Side-chain changes in a nanobody against a bacterial LigA domain protein

The target was a bacterial extradiol ring-cleavage dioxygenase LigAB LigA subunit domain-containing protein.

Target sequence: MAAVTPESSAHYHFPPAAAYRLNRCLFALKSDDAFRARYVADPDGAMRALGLDEADQAALRGGDRDDLVARGAHPYLVFMADLRLRMDRGTTTFEYF

Starting nanobody, numbered sequentially along the chain: QVQLVESGGGLVQAGGSLRLSCAASGSTDSISNYGWYRQAPGKQRELVAAINSNGGDKYGDFVKGRFTISRGNAKNTVYLQMNSLSVEDTAVYYCAAIAWISSFHYKTYWGQGTQVTVSS

Backbone model:
């Protein structure tokens, strides 16, 4: 079947490199207590340490869940990273952890 | 927006003590962390102490137990108790506040600084 051309097979490209770095950052935020503390204290430095450029950092500063997912962030990682940060901010759900 | 005003700096003899205060105003409900940083002439700004919303604290290695960060009862004021001061502690001390803006967006606000000078 020759229905898939080189150009049409572009639909199977991996997410952009920015999406990979963004997902690594989200994963660290959900999973790594030391990284999370560093991020809260110095977000720009923490993001740069993971190789996020200004565009990646602006996407996180924008903070919109739907926007991040549209940029290739994994929905599970966005949810869990947000939850862990909210828990660290002492939200009402923090107490039963 | 958050505004920070430091006070309590001044001249103190080596071996002495000084207590710095930082008063936050504006959107203070969004503040997740406070910190004290210092910068001596010709040197990079360095962390002295930080305190998060859960009361956890952190100190720069040079503090060696001499300084204590704390928050006031209203939680809009943060203090730095500095004991056993030496000439190497001479610097401008800056209060910093980290505010949560949205899910993954934190912003750091800085005070104008207060001078601490330790004389031998």
């Amino acid at each position: 079947m020759a229905a898939v051309t080189p150009e049409s097979s572009a639909h199977y490209h991996f997410p952009p490199a920015a999406a990979y770095r963004l997902n690594r950052c989200l994963f660290a935020l959900k999973s790594d207590d030391a990284f999370r503390a560093r991020y809260v204290a110095d977000p720009d430095g923490a993001m740069r340490a993971l190789g996020l450029d200004e565009a990646d950092q602006a996407a996180l500063r924008g903070g919109d869940r739907d926007d991040l997912v549209a940029r290739g962030a994994h929905p599970y990682l966005v949810f869990m990273a947000d939850l862990r940060l909210r828990m660290d901010r002492g939200t009402t759900t923090f107490e039963y952890f | 927006q958050v505004q920070l005003v430091e006070s309590g700096g001044g001249l103190v003899q080596a071996g002495g003590s000084l207590r710095l205060s930082c008063a936050a105003s504006g959107s203070t409900d969004s503040i997740s962390n406070y910190g004290w940083y210092r910068q001596a002439p010709g040197k990079q700004r360095e962390l002295v102490a930080a305190i998060n919303s859960n009361g956890g604290d952190k100190y720069g290695d040079f503090v060696k137990g001499r300084f204590t960060i704390s928050r006031g009862n209203a939680k809009n004021t943060v203090y730095l108790q500095m004991n056993s001061l030496s000439v190497e502690d001479t610097a401008v001390y800056y209060c910093a506040a980290i505010a949560w803006i949205s899910s993954f967006h934190y912003k750091t606000y800085w005070g104008q600084g207060t001078q601490v000078t330790v004389s031998s």

Every structure, and every gain, loss or tie in binding, was computed rather than measured.

Variant 1. Ile98Tyr replaced a residue in the binder's CDR3 loop that rested against target Val40 and Ala41. The mutation left the nanobody a weaker predicted binder. No reliable bound arrangement emerged, but a tyrosine ring may have been too bulky beside these small helical residues.

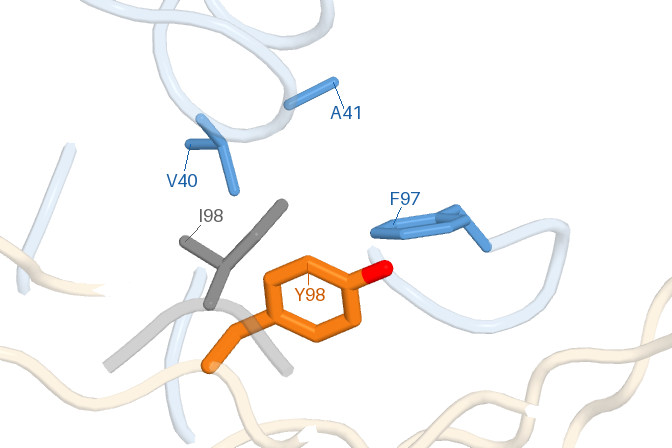
Ile98Tyr is shown with the old side chain in gray, the new one in orange, and target Val40, Ala41 and Phe97 in blue. Only one of the repeated predictions is pictured each time, with dashes for its possible hydrogen bonds; the text follows the consensus of the predictions, so the two can differ.

Variant 2. Trp100Tyr + Ser103His changed two CDR3 residues: the tryptophan lay against target Arg89, and the serine hydrogen-bonded to target Asp82. The pair was expected to weaken binding. The new contacts were uncertain. A smaller ring may have covered less of the arginine, or histidine may have fitted poorly where a small hydroxyl had sat.

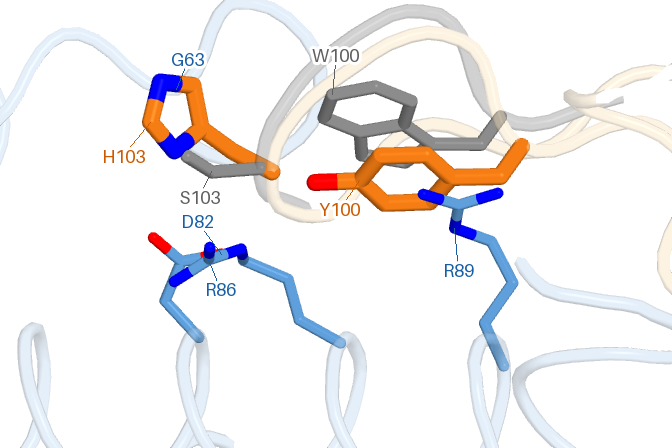
Trp100Tyr + Ser103His is shown with target Asp82, Arg86 and Arg89.

Variant 3. Tyr106Leu removed a CDR3 ring that touched target Val40, Leu85 and Arg89. Given this mutation, the variant was expected to fall short of the running best. The leucine could not be placed with confidence, though the result suggested that hydrophobicity alone was not enough here.

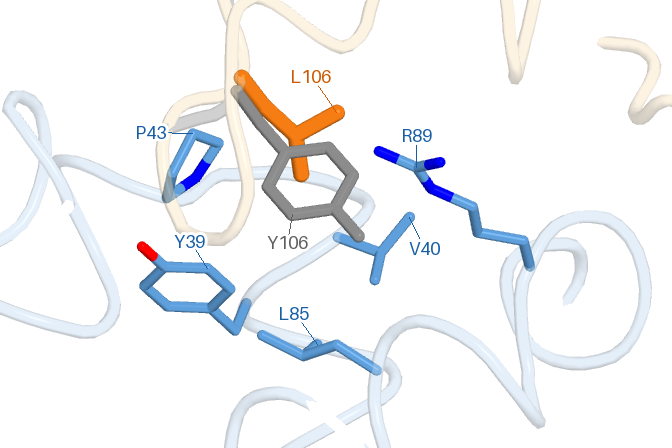
Tyr106Leu is shown with target Val40, Leu85 and Arg89.

Variant 4. Ser32Ile + Asn54Ile altered a CDR1 serine with no stable target contact and a CDR2 asparagine that grazed target Gly90 and Phe94. With both isoleucines in place, predicted binding fell. Both sites became hydrophobic, but no dependable structure showed which change mattered.

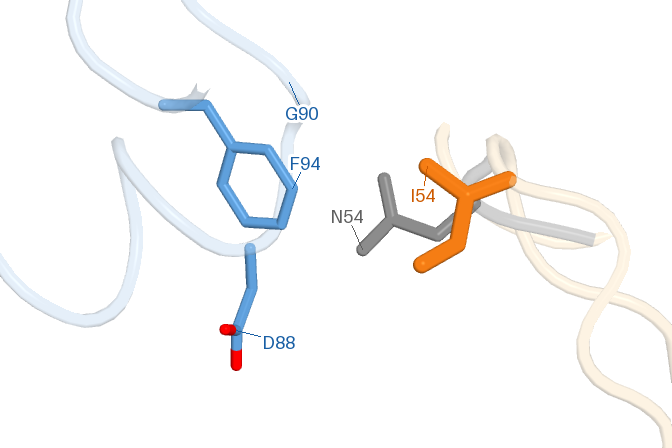
Asn54Ile is overlaid on the earlier design's pose, with target Asp88, Gly90 and Phe94.

Variant 5. Ser32Arg put a long, positively charged side chain at that CDR1 site, where serine had no regular partner. Following the mutation, computed binding was reduced. The arginine's position was unresolved, so repulsion from target Arg89 was only one possible cause.

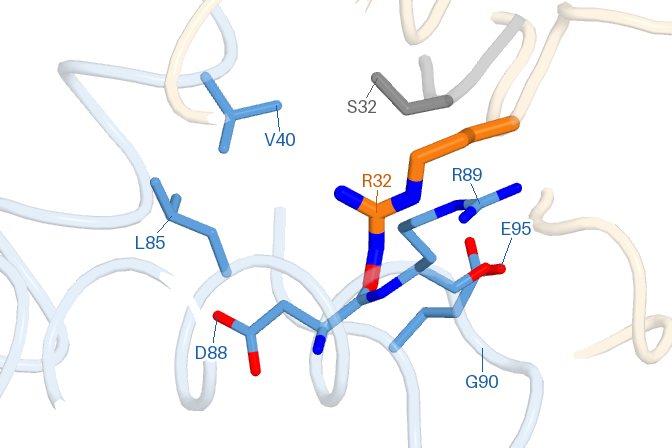
Ser32Arg is shown with target Asp88, Arg89 and Glu95.

Variant 6. Phe104Tyr + Tyr106Gln changed two CDR3 aromatics. The phenylalanine sat among target Leu26, Leu29, Leu60, Leu68, Val78, Ala81, Asp82 and Leu85, with its backbone hydrogen-bonded to target Tyr39. The tyrosine touched target Val40, Leu85 and Arg89. Together the mutations left a weaker binder in the prediction, with no trustworthy bound geometry. Burying a hydroxyl in a largely hydrophobic pocket was plausibly costly, but the glutamine could also have contributed.

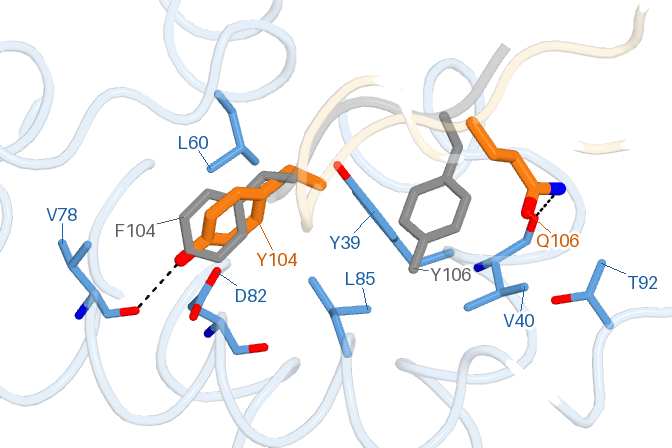
Phe104Tyr + Tyr106Gln is shown with target Tyr39, Val40, Leu60, Val78 and Leu85.

Variant 7. Ser102Leu + Phe104Val replaced a CDR3 serine that brushed target Arg61 and Gly62, along with the pocket-filling phenylalanine. This combination was expected to weaken binding. Its contacts could not be assigned. Valine probably left much of the pocket empty, although its effect was not separated from that of the leucine.

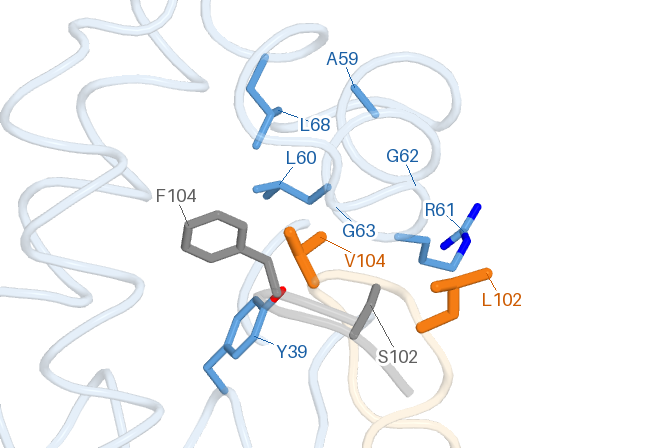
Ser102Leu + Phe104Val is overlaid on the earlier design's pose, with target Leu60, Arg61, Gly62 and Leu68.

Variant 8. Ile98Val + Tyr106Trp shortened the side chain on target Val40 and Ala41 and enlarged the one on target Val40, Leu85 and Arg89. Given these mutations, the variant was expected to bind less well than the running best. Its placement was too uncertain to distinguish lost contact at one site from crowding at the other.

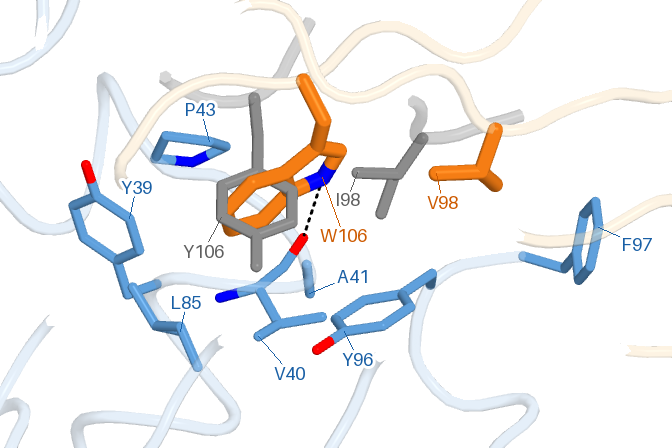
Ile98Val + Tyr106Trp is shown with target Tyr39, Val40, Ala41 and Leu85.

Variant 9. Asn54Arg + Ile98Met introduced long, flexible side chains where the binder had skimmed target Gly90 and Phe94 and leaned on target Val40 and Ala41. With the pair in place, modelled binding fell. No clear structure explained the decline.

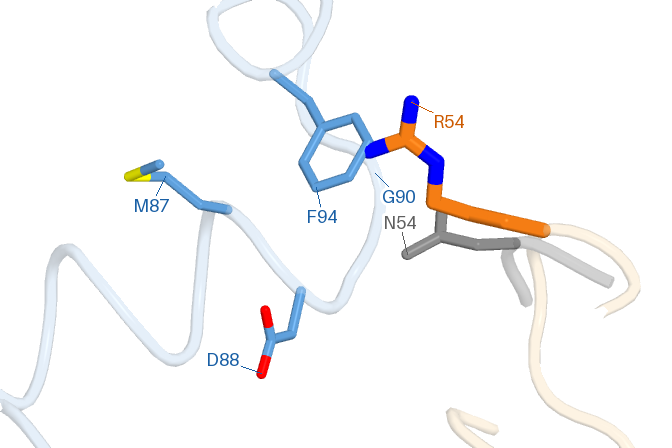
Asn54Arg is overlaid on the earlier design's pose, with target Asp88, Gly90 and Phe94.

Variant 10. His105Trp + Tyr106Leu replaced a CDR3 histidine lying against target Arg61 and the tyrosine on target Val40, Leu85 and Arg89. Following these mutations, predicted binding was reduced, and the new contacts remained unclear. Tyr106Leu had been unfavorable alone, so the result said little about the tryptophan.

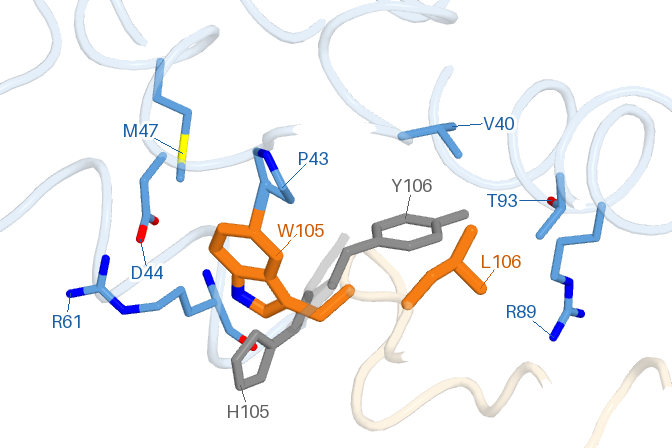
His105Trp + Tyr106Leu is shown with target Val40, Asp44, Arg61 and Arg89.

Variant 11. Tyr106Phe removed only the hydroxyl from the ring touching target Val40, Leu85 and Arg89. It left the nanobody a roughly equal predicted binder, so the starting design remained the running best. The binder shifted: its new ring met target Tyr39, Val40 and Leu85, and its Ile98 lost touch with target Ala41. The hydroxyl appeared dispensable, perhaps because the new contact offset those lost.

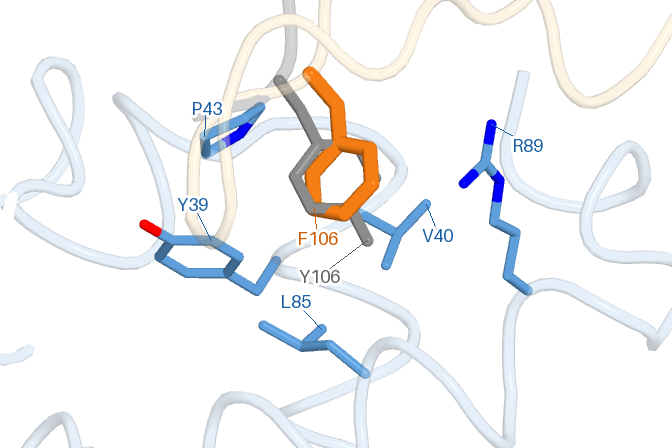
Tyr106Phe is shown with target Tyr39, Val40, Leu85 and Arg89.

Variant 12. Ile98Leu + His105Tyr changed the isoleucine on target Val40 and Ala41 and the histidine on target Arg61. The pair was expected to improve binding and was carried forward. Leu98 touched target Phe94, while Tyr105 lay across target Pro43, Asp44, Met47 and Arg61 and hydrogen-bonded to Asp44. Binder Ser103 gained a backbone hydrogen bond to target Arg89, and binder Phe104 lost contact with target Leu29. Tyrosine's longer reach to the carboxylate was a likely benefit, although neither mutation was tested alone.

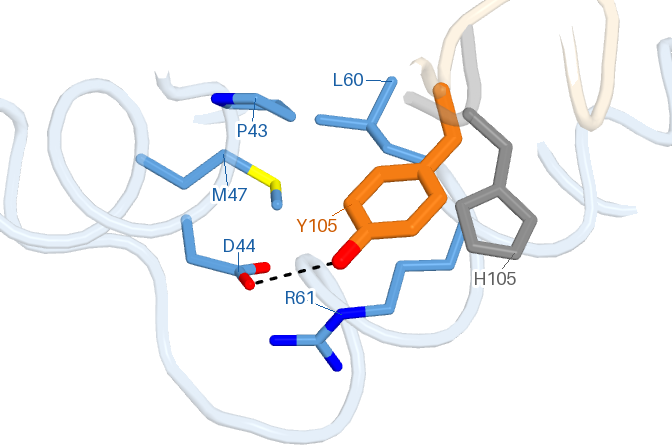
His105Tyr is shown with target Pro43, Asp44, Met47 and Arg61.

Variant 13. Leu98Tyr replaced the leucine touching target Phe94. Given this mutation, the variant was expected to trail the running best in binding. The ring reached target Val40, Phe94 and Phe97, but binder Tyr106 lost its packing and hydrogen bond with target Arg89. Bulk at position 98 may have gained local contacts while disturbing others.

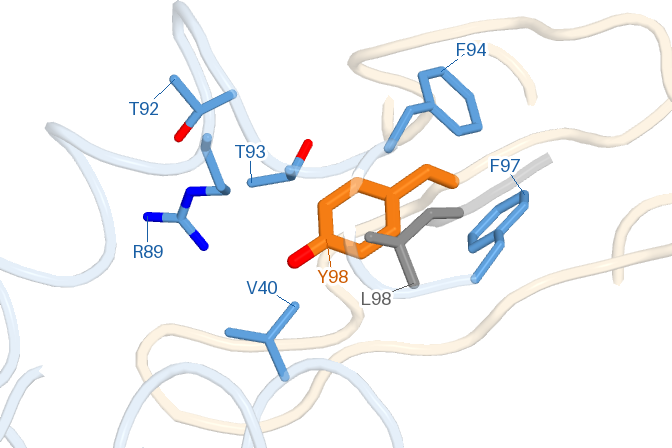
Leu98Tyr is shown with target Val40, Arg89, Phe94 and Phe97.

Variant 14. Gly35Ser + Ser102Thr changed a CDR1 glycine in faint contact with target Phe94 and a CDR3 serine that by now hydrogen-bonded to the backbone of target Arg61. With both in place, predicted binding rose, giving a new running best. Ser35 had no lasting target contact, while Thr102 kept the hydrogen bond and pressed against target Gly62. Binder Ala50 also met target Phe97. Threonine's extra methyl group may have added packing, but an indirect effect of Ser35 was also possible.

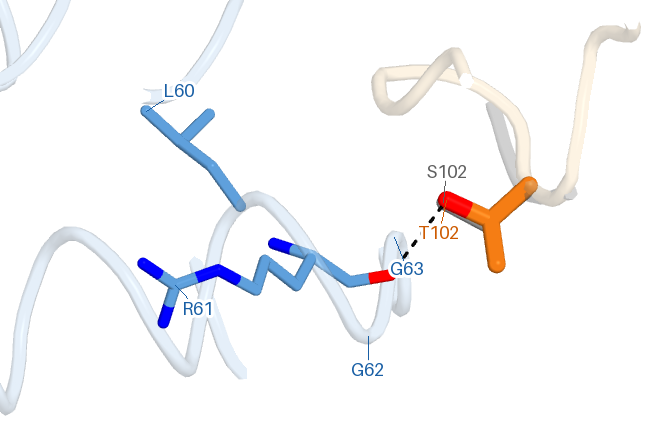
Ser102Thr is shown with target Arg61, Gly62 and Gly63.

Variant 15. Thr102Ser + Tyr105Phe trimmed the threonine at target Arg61 and Gly62, and the tyrosine that touched target Pro43 and Arg61 and hydrogen-bonded to Asp44. Following these mutations, computed binding was greatly reduced, and no credible bound structure emerged. Serine had served at position 102 in an earlier running best, so the loss of the hydroxyl that bonded to target Asp44 was the likelier cause, though it was not isolated.

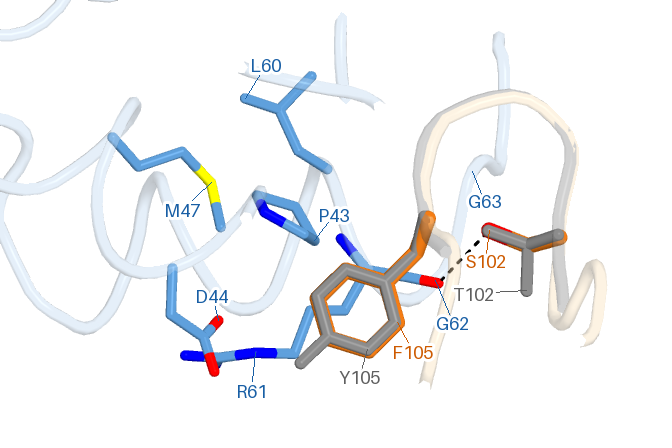
Thr102Ser + Tyr105Phe is shown with target Pro43, Asp44, Arg61 and Gly62.

Variant 16. Tyr106Pro replaced the ring that lay against target Val40, Leu85 and Arg89 and hydrogen-bonded to that arginine. The mutation left the nanobody a stronger predicted binder and was kept. Proline settled against target Tyr39, Val40 and Pro43. Binder Trp100 gained contacts with target Val40 and Leu85, and binder Ser103 regained its hydrogen bond to target Asp82, while binder Phe104 lost touch with target Leu68. Proline may have stiffened the loop in a suitable shape while making room for the tryptophan, which leucine, tried in the starting design, might not have done.

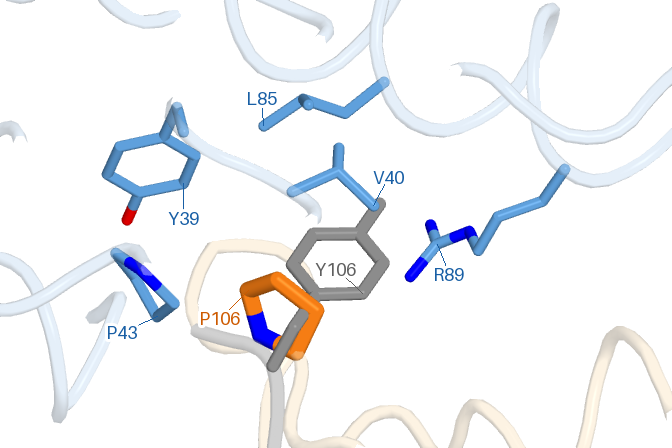
Tyr106Pro is shown with target Tyr39, Val40, Pro43 and Leu85.

Variant 17. Ile51Met changed a CDR2 residue with no persistent target contact. It was expected to leave binding about as it was and was not kept. Methionine likewise found no steady partner, which probably explained the tie.

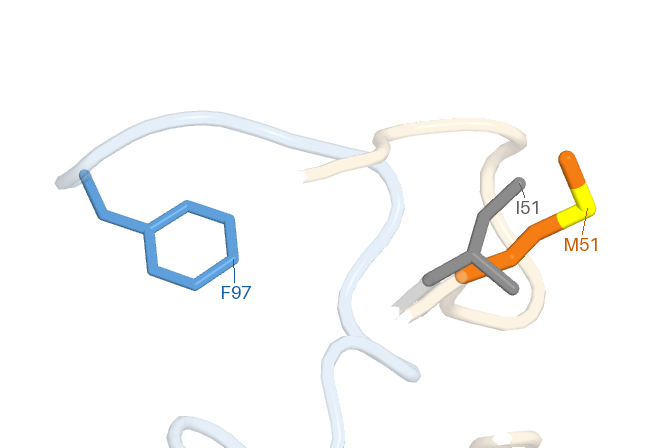
Ile51Met is shown with target Phe97.

The best design overall was variant 16, carrying Gly35Ser + Ile98Leu + Ser102Thr + His105Tyr + Tyr106Pro. Its predicted binding was far better than that of the starting design, and its interface was modelled with moderate confidence.

Final sequence: QVQLVESGGGLVQAGGSLRLSCAASGSTDSISNYSWYRQAPGKQRELVAAINSNGGDKYGDFVKGRFTISRGNAKNTVYLQMNSLSVEDTAVYYCAALAWITSFYPKTYWGQGTQVTVSS

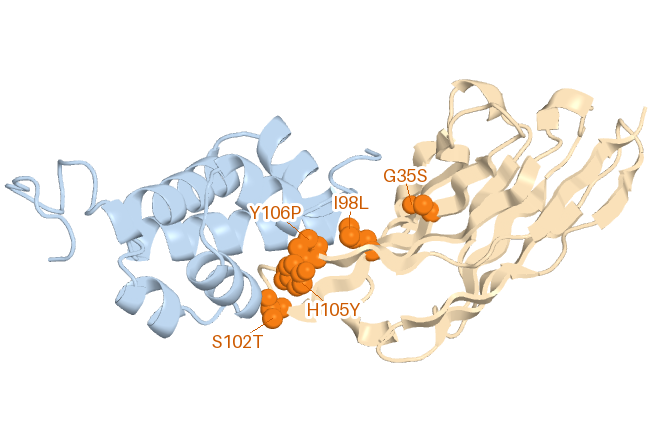
The final complex is shown with the target in pale blue, the binder in pale orange, and side chains that differ from the start as orange spheres.

Against this target, the predictions favored an interface carried by CDR3. Binder Phe104 filled the hydrophobic pocket around target Leu26, Leu60, Val78 and Leu85, while binder Trp100 spread a broad ring over target Val40, Leu85 and Arg89. Three binder residues with hydroxyl groups made hydrogen bonds: Thr102 to the backbone of target Arg61, Ser103 to target Asp82, and Tyr105 to target Asp44. Beside target Val40, the favored binder residues were an aliphatic leucine at 98 and a compact, rigid proline at 106. At the edges, binder Ser32 met target Arg89, Asn54 bonded to the backbone of target Gly90, and the binder's Ala50 and Lys58 touched target Phe97.

Among single mutations, the predictions disfavored tyrosine at binder position 98, leucine at 106 and arginine at 32. Paired mutations argued, less directly, against replacing the binder's Trp100, Ser103 or Asn54, against shrinking Phe104 or making it more polar, and especially against removing the hydroxyl of Tyr105.